Reading a nanobody interface on nucleoid-associated protein Amet_4780

The nanobody covers a surface of the bacterial nucleoid-associated protein Amet_4780 made up of a short strand, a glycine-rich loop, an acidic loop and a helical stretch with both charged and hydrophobic side chains. All structures and binding effects described here come from computer prediction, not from experiment.

Target sequence: MAKKGFPGMGGAPNMNNMMKQVQKMQKDMEKTQAALEEKEVEASAGGGAITVKVSGKKEVISIEIKPEVVDPEDVEMLQDLIMAAVNEAMRGAEEMVSKEMGKVTGGMNIPGLF

Starting nanobody: QVQLQESGGGLVQAGGSLRLSCAASGSFFGPYEMGWYRQAPGKQREFVAISLGDKGHYAGSVKGRFTISRDNAKNTVYLQMNSLEPEDTAVYYCNVEYRSINYWGQGTQVTVSA

Folding the sequences together gives this model.
Amino acid sequence: MAKKGFPGMGGAPNMNNMMKQVQKMQKDMEKTQAALEEKEVEASAGGGAITVKVSGKKEVISIEIKPEVVDPEDVEMLQDLIMAAVNEAMRGAEEMVSKEMGKVTGGMNIPGLF
Amino acid sequence: QVQLQESGGGLVQAGGSLRLSCAASGSFFGPYEMGWYRQAPGKQREFVAISLGDKGHYAGSVKGRFTISRDNAKNTVYLQMNSLEPEDTAVYYCNVEYRSINYWGQGTQVTVSA
């Protein structure tokens, strides 16, 4: 019969089904990652005096600062509050991505897949 | 859910001292901020002090007179208030900020008489 087109990789229908499942999982992961990159996570520090938004790509979108924490004689306070808000926003973004990607992988932690 | 229990307010003469404490109940998985705010009658609530990491930060009007400290094992924050002035008269509120949610105590009255 035709050697053309490699007629049936011979008795490996489970391999073909496995390959389809892997490709679907990869496509689902790509769609989920793309959707998450557009989402925003907000965090605050200093009783809400500093608000930071970051994306699911962990890029800072905005920083809002209330004037009461802006003291030219205490720049360290402002720096520390900004760092606290940014770090919490980054933690929140990581948590969001981890949770949603866990749904795609069925909650399994598979080394090297991520 | 975080709940806050404040104590230590009262009436004191100018030049006197008070120590406020605030215990936070709840489970904290990661960093959280604790601080003190105050509100005098007819005024907006203002920042007094915040414990952030291993540092204390203070409003300019209380620097050198007030000291914030924290016992992480007890989830408790303290405010040592020295050299009290009538302008320090206010309701003092404990604040916890955890995962961008601000929790507030019911407040404790501090009254400084001339």
């Amino acid at each position: 019969m035709a050697k053309k087109g490699f007629p049936g990789m011979g008795g490996a229908p489970n391999m073909n089904n496995m390959m389809k499942q892997v490709q679907k999982m990869q496509k689902d992961m790509e769609k989920t990652q793309a959707a998450l990159e557009e989402k925003e996570v907000e965090a605050s520090a200093g009783g809400g005096a500093i608000t930071v938004k970051v994306s699911g790509k962990k890029e800072v979108i905005s920083i809002e600062i209330k004037p009461e924490v802006v003291d030219p004689e205490d720049v360290e306070m402002l720096q520390d509050l900004i760092m606290a808000a940014v770090n919490e926003a980054m933690r929140g973004a990581e948590e969001m991505v981890s949770k949603e990607m866990g749904k795609v992988t069925g909650g399994m932690n598979i080394p090297g897949l991520f | 859910q975080v709940q806050l229990q404040e104590s230590g307010g009262g009436l004191v003469q100018a030049g006197g001292s008070l120590r406020l404490s605030c215990a936070a109940s709840g489970s904290f998985f990661g960093p959280y901020e604790m601080g003190w705010y105050r509100q005098a009658p007819g005024k907006q609530r203002e920042f007094v002090a915040i414990s952030l990491g291993d540092k204390g930060h203070y409003a300019g009007s209380v620097k050198g007179r007030f000291t914030i400290s924290r016992d992480n094992a007890k989830n408790t924050v303290y405010l040592q208030m020295n050299s009290l002035e009538p302008e320090d008269t206010a309701v003092y509120y404990c604040n916890v900020e955890y995962r961008s949610i601000n929790y507030w105590g019911q407040g404790t009255q501090v009254t400084v008489s001339a």

Residues are numbered sequentially along each chain, not by an antibody scheme. Each step mutates the baseline, meaning the best design so far, and is compared with it. All mutations are in the binder.

Step 1. What happens when K55R and H57A are made together in CDR2?

Prediction: Binding is predicted to diminish sharply. In the baseline, binder Lys55 forms salt bridges with target Glu76 and Asp80, while His57 lies against target Glu76 and Met77 and hydrogen-bonds to Asp80. Arginine keeps the charge, but alanine removes the ring and its hydrogen bonding. The variant cannot be placed reliably, and neither mutation can be singled out here.

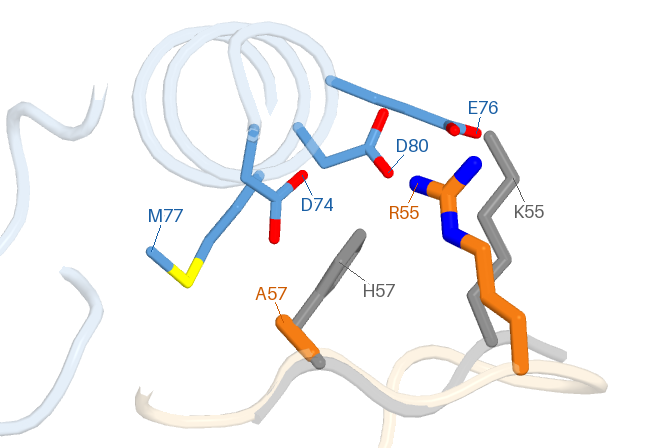
H57A and K55R, overlaid on the earlier pose near target Asp74, Glu76, Met77 and Asp80, with old side chains gray, new ones orange and target residues blue. The close-ups each come from a single predicted structure, whose polar contacts are dashed; the text goes by what most predictions agree on, which may be fewer bonds.

Step 2. How does K55H fare?

Prediction: Predicted binding is essentially unchanged. Histidine trades both salt bridges for a hydrogen bond to target Asp80, and binder His57 gains one to target Asp74, which may compensate. Lys55 stays.

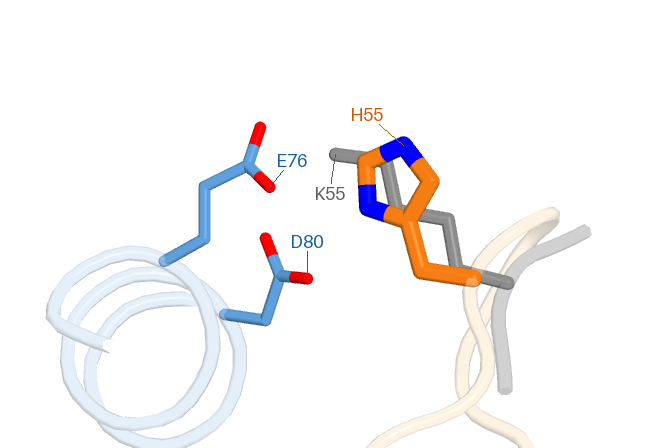
K55H beside target Glu76 and Asp80.

Step 3. What does S100R do in CDR3?

Prediction: Predicted affinity rises. Serine touches target Ala43 and hydrogen-bonds to the Ser44 backbone. Arginine keeps the Ala43 contact and reaches the helix, resting against Glu88 and Gly92 and forming salt bridges with Glu88 and Glu95. Binder Arg99 also loses its close approach to the like-charged target Arg91. Better charge matching probably explains the gain, and S100R joins the baseline.

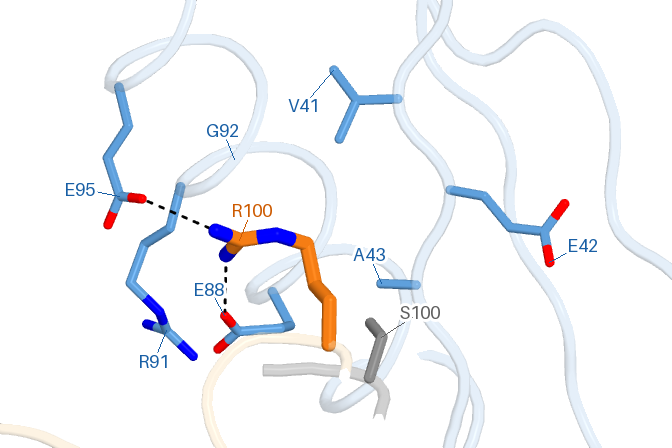
S100R with target Ala43, Glu88, Arg91, Gly92 and Glu95.

Step 4. What follows from P31T in CDR1 with E97D in CDR3?

Prediction: Predicted affinity holds steady. Pro31 only grazes target Glu88 and Arg91, and threonine makes no lasting contact. The shorter Asp97 keeps a hydrogen bond to target Ser44 but loses the packing and backbone bond there. New bonds from binder Glu33 to the target Gly46 and Gly47 backbone may offset this. Neither mutation is kept.

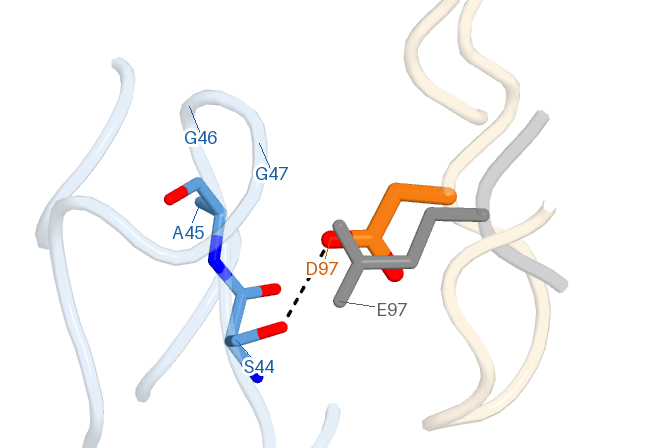
E97D near target Ser44, Ala45, Gly46 and Gly47.

Step 5. What is the effect of K55N with R100Y?

Prediction: The result is a large predicted loss. Both replacements are uncharged, so neither can form the salt bridges that tie Lys55 to target Glu76 and Asp80, and Arg100 to target Glu88 and Glu95. No trustworthy pose emerges, and the two effects cannot be separated.

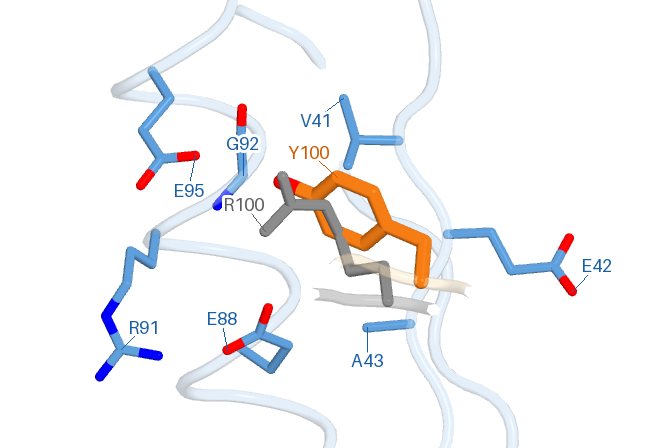
R100Y with target Ala43, Glu88, Gly92 and Glu95.

Step 6. How does E33D in CDR1 compare?

Prediction: Predicted binding stays about level. In this baseline, glutamate only brushes target Ala45 and Ala84, and aspartate brushes Ala84 alone, so shortening the acid has little to disturb. Glu33 remains.

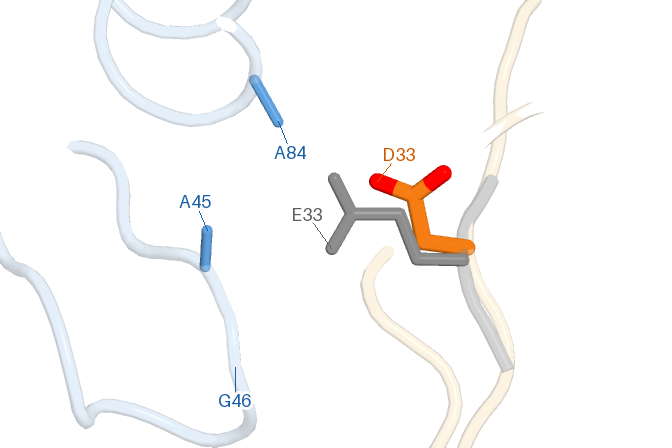
E33D near target Ala45, Gly46 and Ala84.

Step 7. What comes of pairing K55H with R100M?

Prediction: Predicted affinity falls steeply. His55 again hydrogen-bonds to target Asp80. Met100 packs against target Val41, Ala43 and Glu88, with a backbone hydrogen bond to Glu88, but forms no salt bridges. Since K55H was tolerated on the starting design, suspicion falls on position 100, where hydrophobic packing seems a poor substitute for charge. Both are discarded.

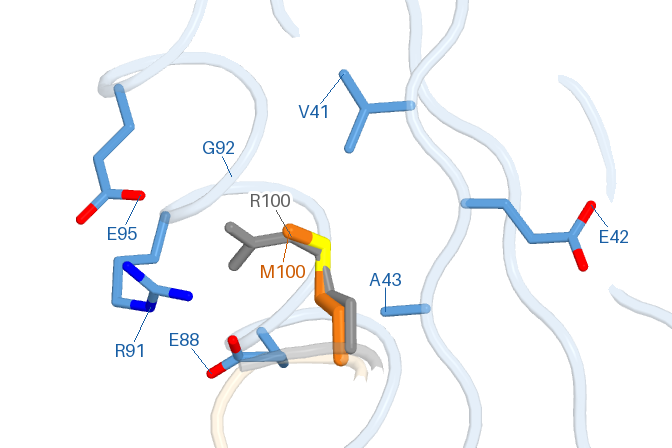
R100M with target Val41, Ala43, Glu88 and Glu95.

Step 8. What does P31D do?

Prediction: There is no clear predicted change. Proline's faint contact with target Glu88 and Arg91 disappears, and aspartate finds no steady partner, not even that arginine. Small contact gains by binder Glu33 and Ile50 bring no evident benefit, and Pro31 stays.

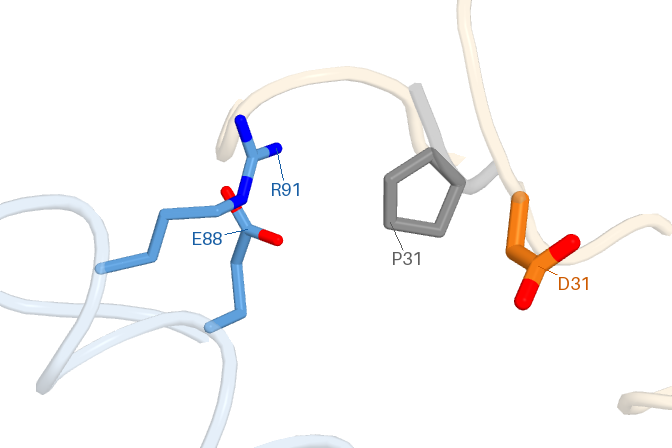
P31D near target Glu88 and Arg91.

Step 9. What happens with N95L in CDR3?

Prediction: Predicted binding is about the same. Asparagine hardly reaches target Gly47, whereas leucine rests against it. The added contact apparently counts for little from this position, and Asn95 is retained.

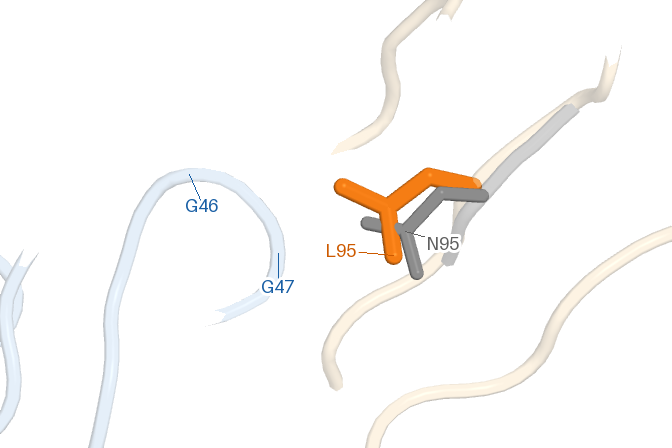
N95L beside target Gly46 and Gly47.

Step 10. How do Y58E in CDR2 and E97Y in CDR3 fare together?

Prediction: The pair is predicted to boost binding. Position 58 only skims target Asp74 and Met77, before and after. Tyr97 keeps glutamate's packing and backbone hydrogen bond at target Ser44 but loses the other hydrogen bond to it. Removing a negative charge near an acidic surface might help, but the contacts do not explain the gain, and neither mutation is isolated. Both enter the baseline.

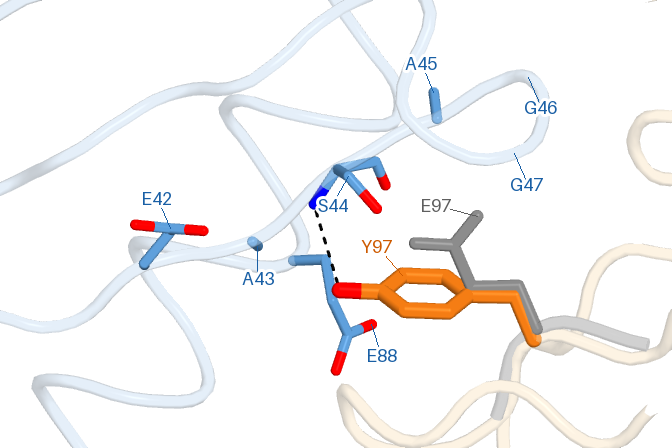
E97Y along target Glu42, Ala43, Ser44, Ala45 and Gly46.

Step 11. What results from K55N with R100S?

Prediction: Predicted binding is reduced. Asn55 is left with a faint contact to target Asp80, and Ser100 with one to target Ser44. The salt bridges at both positions vanish and the nanobody shifts, with binder Tyr37 losing contacts to the target's glycine-rich loop. Losing both charged anchors is a plausible cause, and the baseline stands.

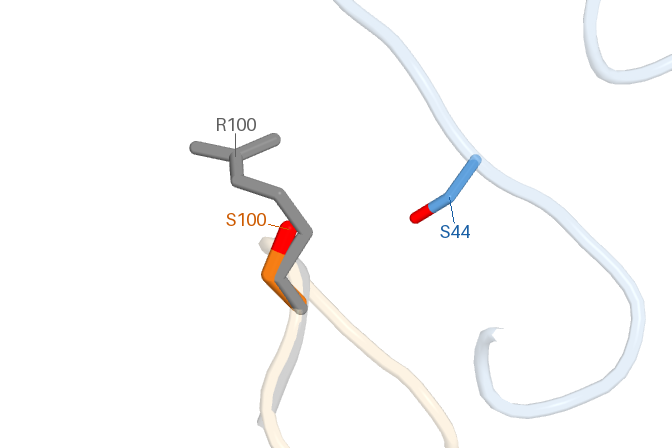
R100S near target Ser44, with the old binder overlaid on the new pose.

Step 12. What is the effect of Y97T?

Prediction: This mutation is predicted to impair binding. Tyrosine lies against target Ser44 and hydrogen-bonds to its backbone, while the small threonine scarcely reaches it. Binder Asn102 and Trp104 gain contacts, but His57 and Lys63 lose some. A longer reach seems useful on this baseline, so Tyr97 stays.

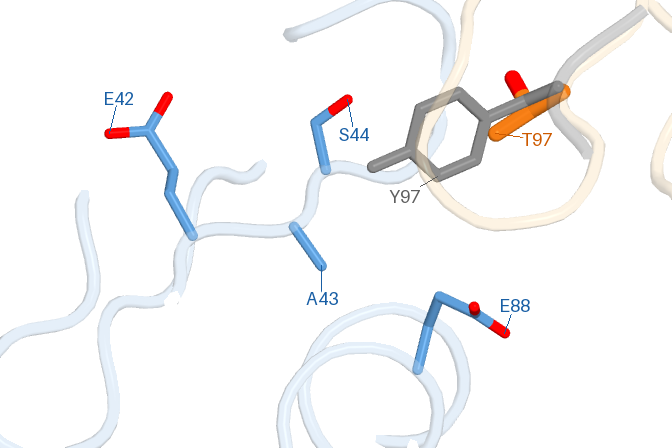
Y97T with target Glu42, Ala43, Ser44 and Glu88.

Step 13. How does P31Y compare?

Prediction: Predicted affinity barely moves. Proline now rests against target Arg91, and tyrosine gives that up without finding another lasting contact. Like threonine and aspartate before it, tyrosine suggests that this position is peripheral. It is not adopted.

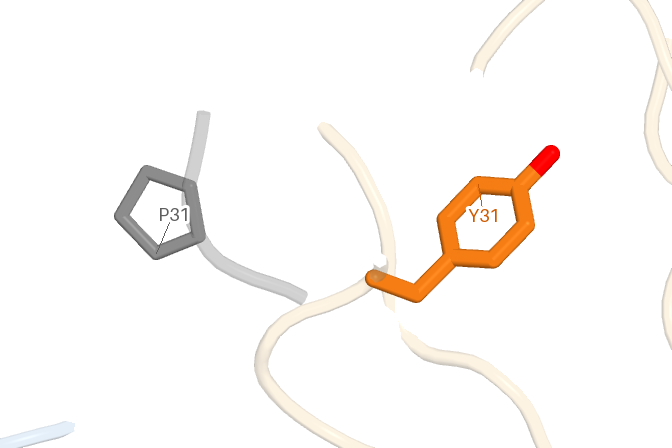
P31Y, with the old binder overlaid on the new pose and no target residue near enough to draw.

Step 14. What does K55R do alone?

Prediction: Predicted binding is effectively unchanged. Arginine preserves the salt bridges to target Glu76 and Asp80 and adds packing against Asp80. Although the baseline has changed since step 1, this points to H57A as the likelier cause of that predicted loss. Lys55 is kept.

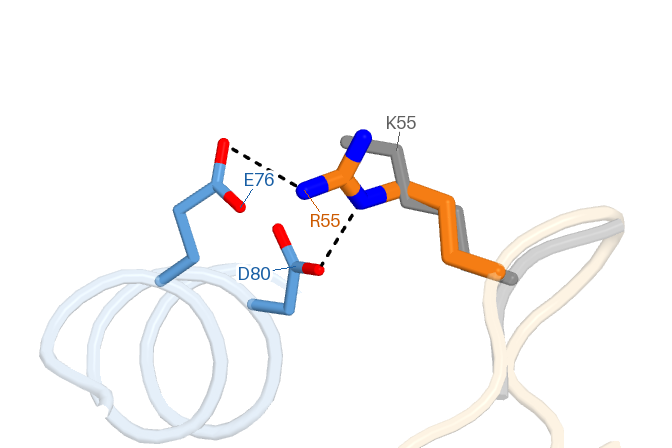
K55R beside target Glu76 and Asp80.

Step 15. What follows from E33V with R99N in CDR3?

Prediction: Predicted affinity falls. Glu33 in this baseline touches target Ala45 and hydrogen-bonds to the Gly46 backbone, and valine does neither. Asn99 swaps a salt bridge with target Glu95 for a hydrogen bond to target Arg91, and binder Arg100 now lies near that like charge. Either mutation could be responsible, and neither is kept.

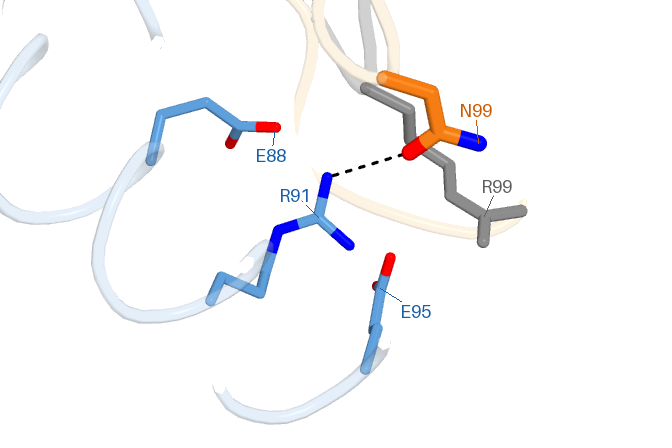
R99N with target Glu88, Arg91 and Glu95.

Step 16. What happens with N102L in CDR3?

Prediction: Predicted binding is improved. Asparagine only grazes target Ser44, while leucine settles against Gly47. Binder Ile50 gains contact with target Gly46 as Tyr37 loses it, and Tyr97 adds packing on target Ala43. Glycine leaves its backbone exposed for a hydrophobic side chain to cover, though step 9 suggests that placement matters. N102L is carried forward.

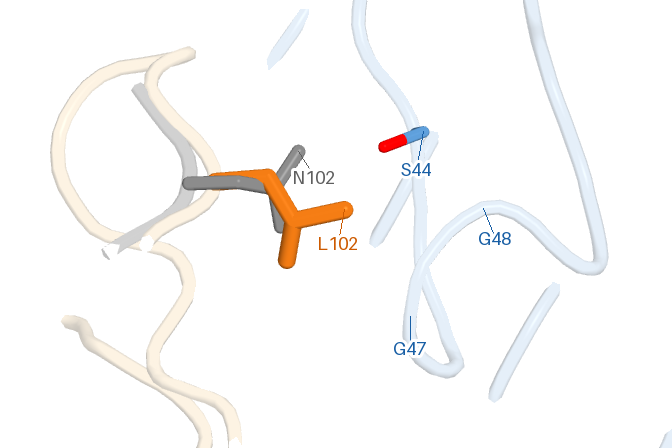
N102L near target Ser44, Gly47 and Gly48.

Step 17. How does R99N fare by itself?

Prediction: No real predicted difference appears. The salt bridge to target Glu95 again gives way to a hydrogen bond with target Arg91, which binder Arg100 again approaches. The trade seems even, making E33V the likelier source of the predicted loss in step 15. Arg99 remains.

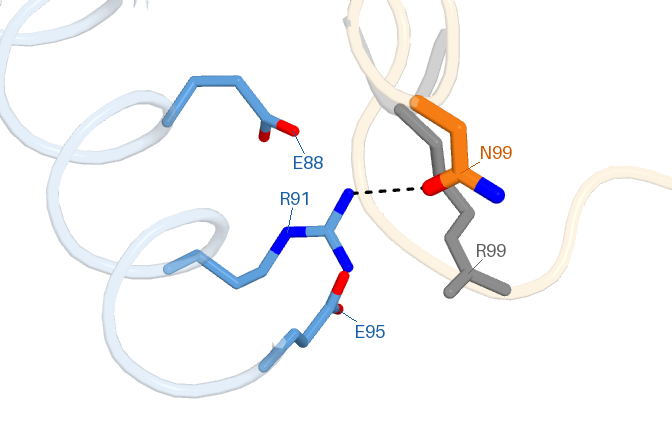
R99N beside target Glu88, Arg91 and Glu95.

Step 18. What does R100S do alone?

Prediction: Predicted binding is greatly reduced. Serine makes only glancing contact with target Glu42 and Glu88, giving up arginine's packing and both salt bridges. Binder Arg99 loses its bridge to target Glu95 too, suggesting that Arg100 also helps position its neighbor. The contacts do not explain why the drop exceeds that of step 11. Arg100 stays.

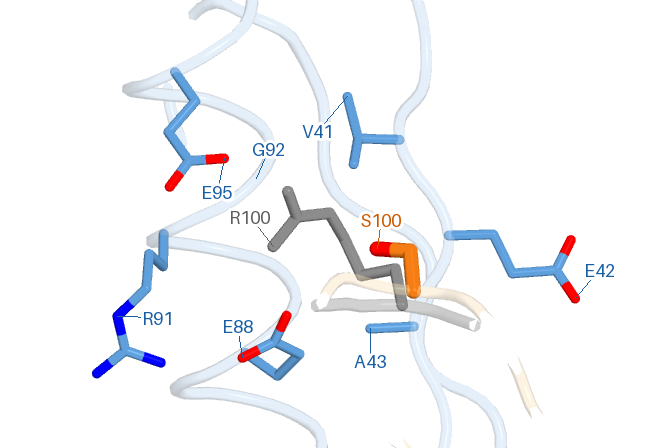
R100S with target Glu42, Ala43, Glu88 and Glu95.

The best design overall is the one from step 16, carrying Y58E, E97Y, S100R and N102L. Its interface is modelled with confidence, and its predicted binding is far better than that of the starting nanobody.

Final nanobody: QVQLQESGGGLVQAGGSLRLSCAASGSFFGPYEMGWYRQAPGKQREFVAISLGDKGHEAGSVKGRFTISRDNAKNTVYLQMNSLEPEDTAVYYCNVYYRRILYWGQGTQVTVSA

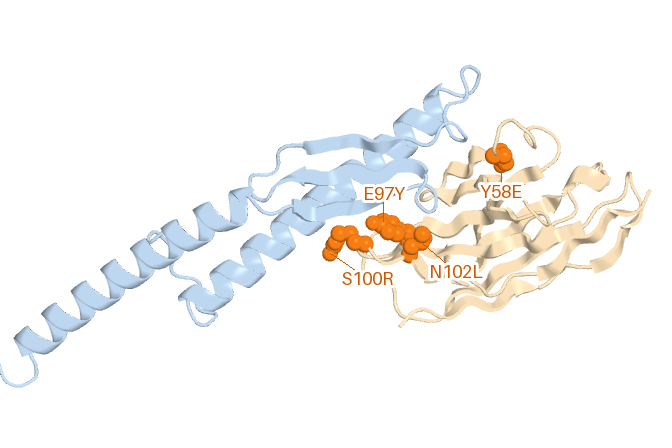
The final complex, with the target pale blue, the binder pale orange and side chains that differ from the start as orange spheres.

On this target, the predictions favor a long, positively charged side chain at binder position 100, reaching target Glu88 and Glu95. At the other acidic patch, target Glu76 and Asp80, they favor keeping His57, with lysine, arginine or histidine at 55. Along the target strand and glycine-rich loop, they favor tyrosine at 97 against Ser44, leucine at 102 over Gly47 and, less certainly, an acidic residue at 33. Binder Tyr37, Phe47, Ile50, Leu52 and Lys63 complete the interface but are never varied, while positions 31, 95 and 99 tolerate the replacements tried.

The predictions argue against uncharged residues at 100 and threonine at 97. They also warn against alanine at 57, valine at 33 and asparagine at 55, although those appear only alongside other mutations.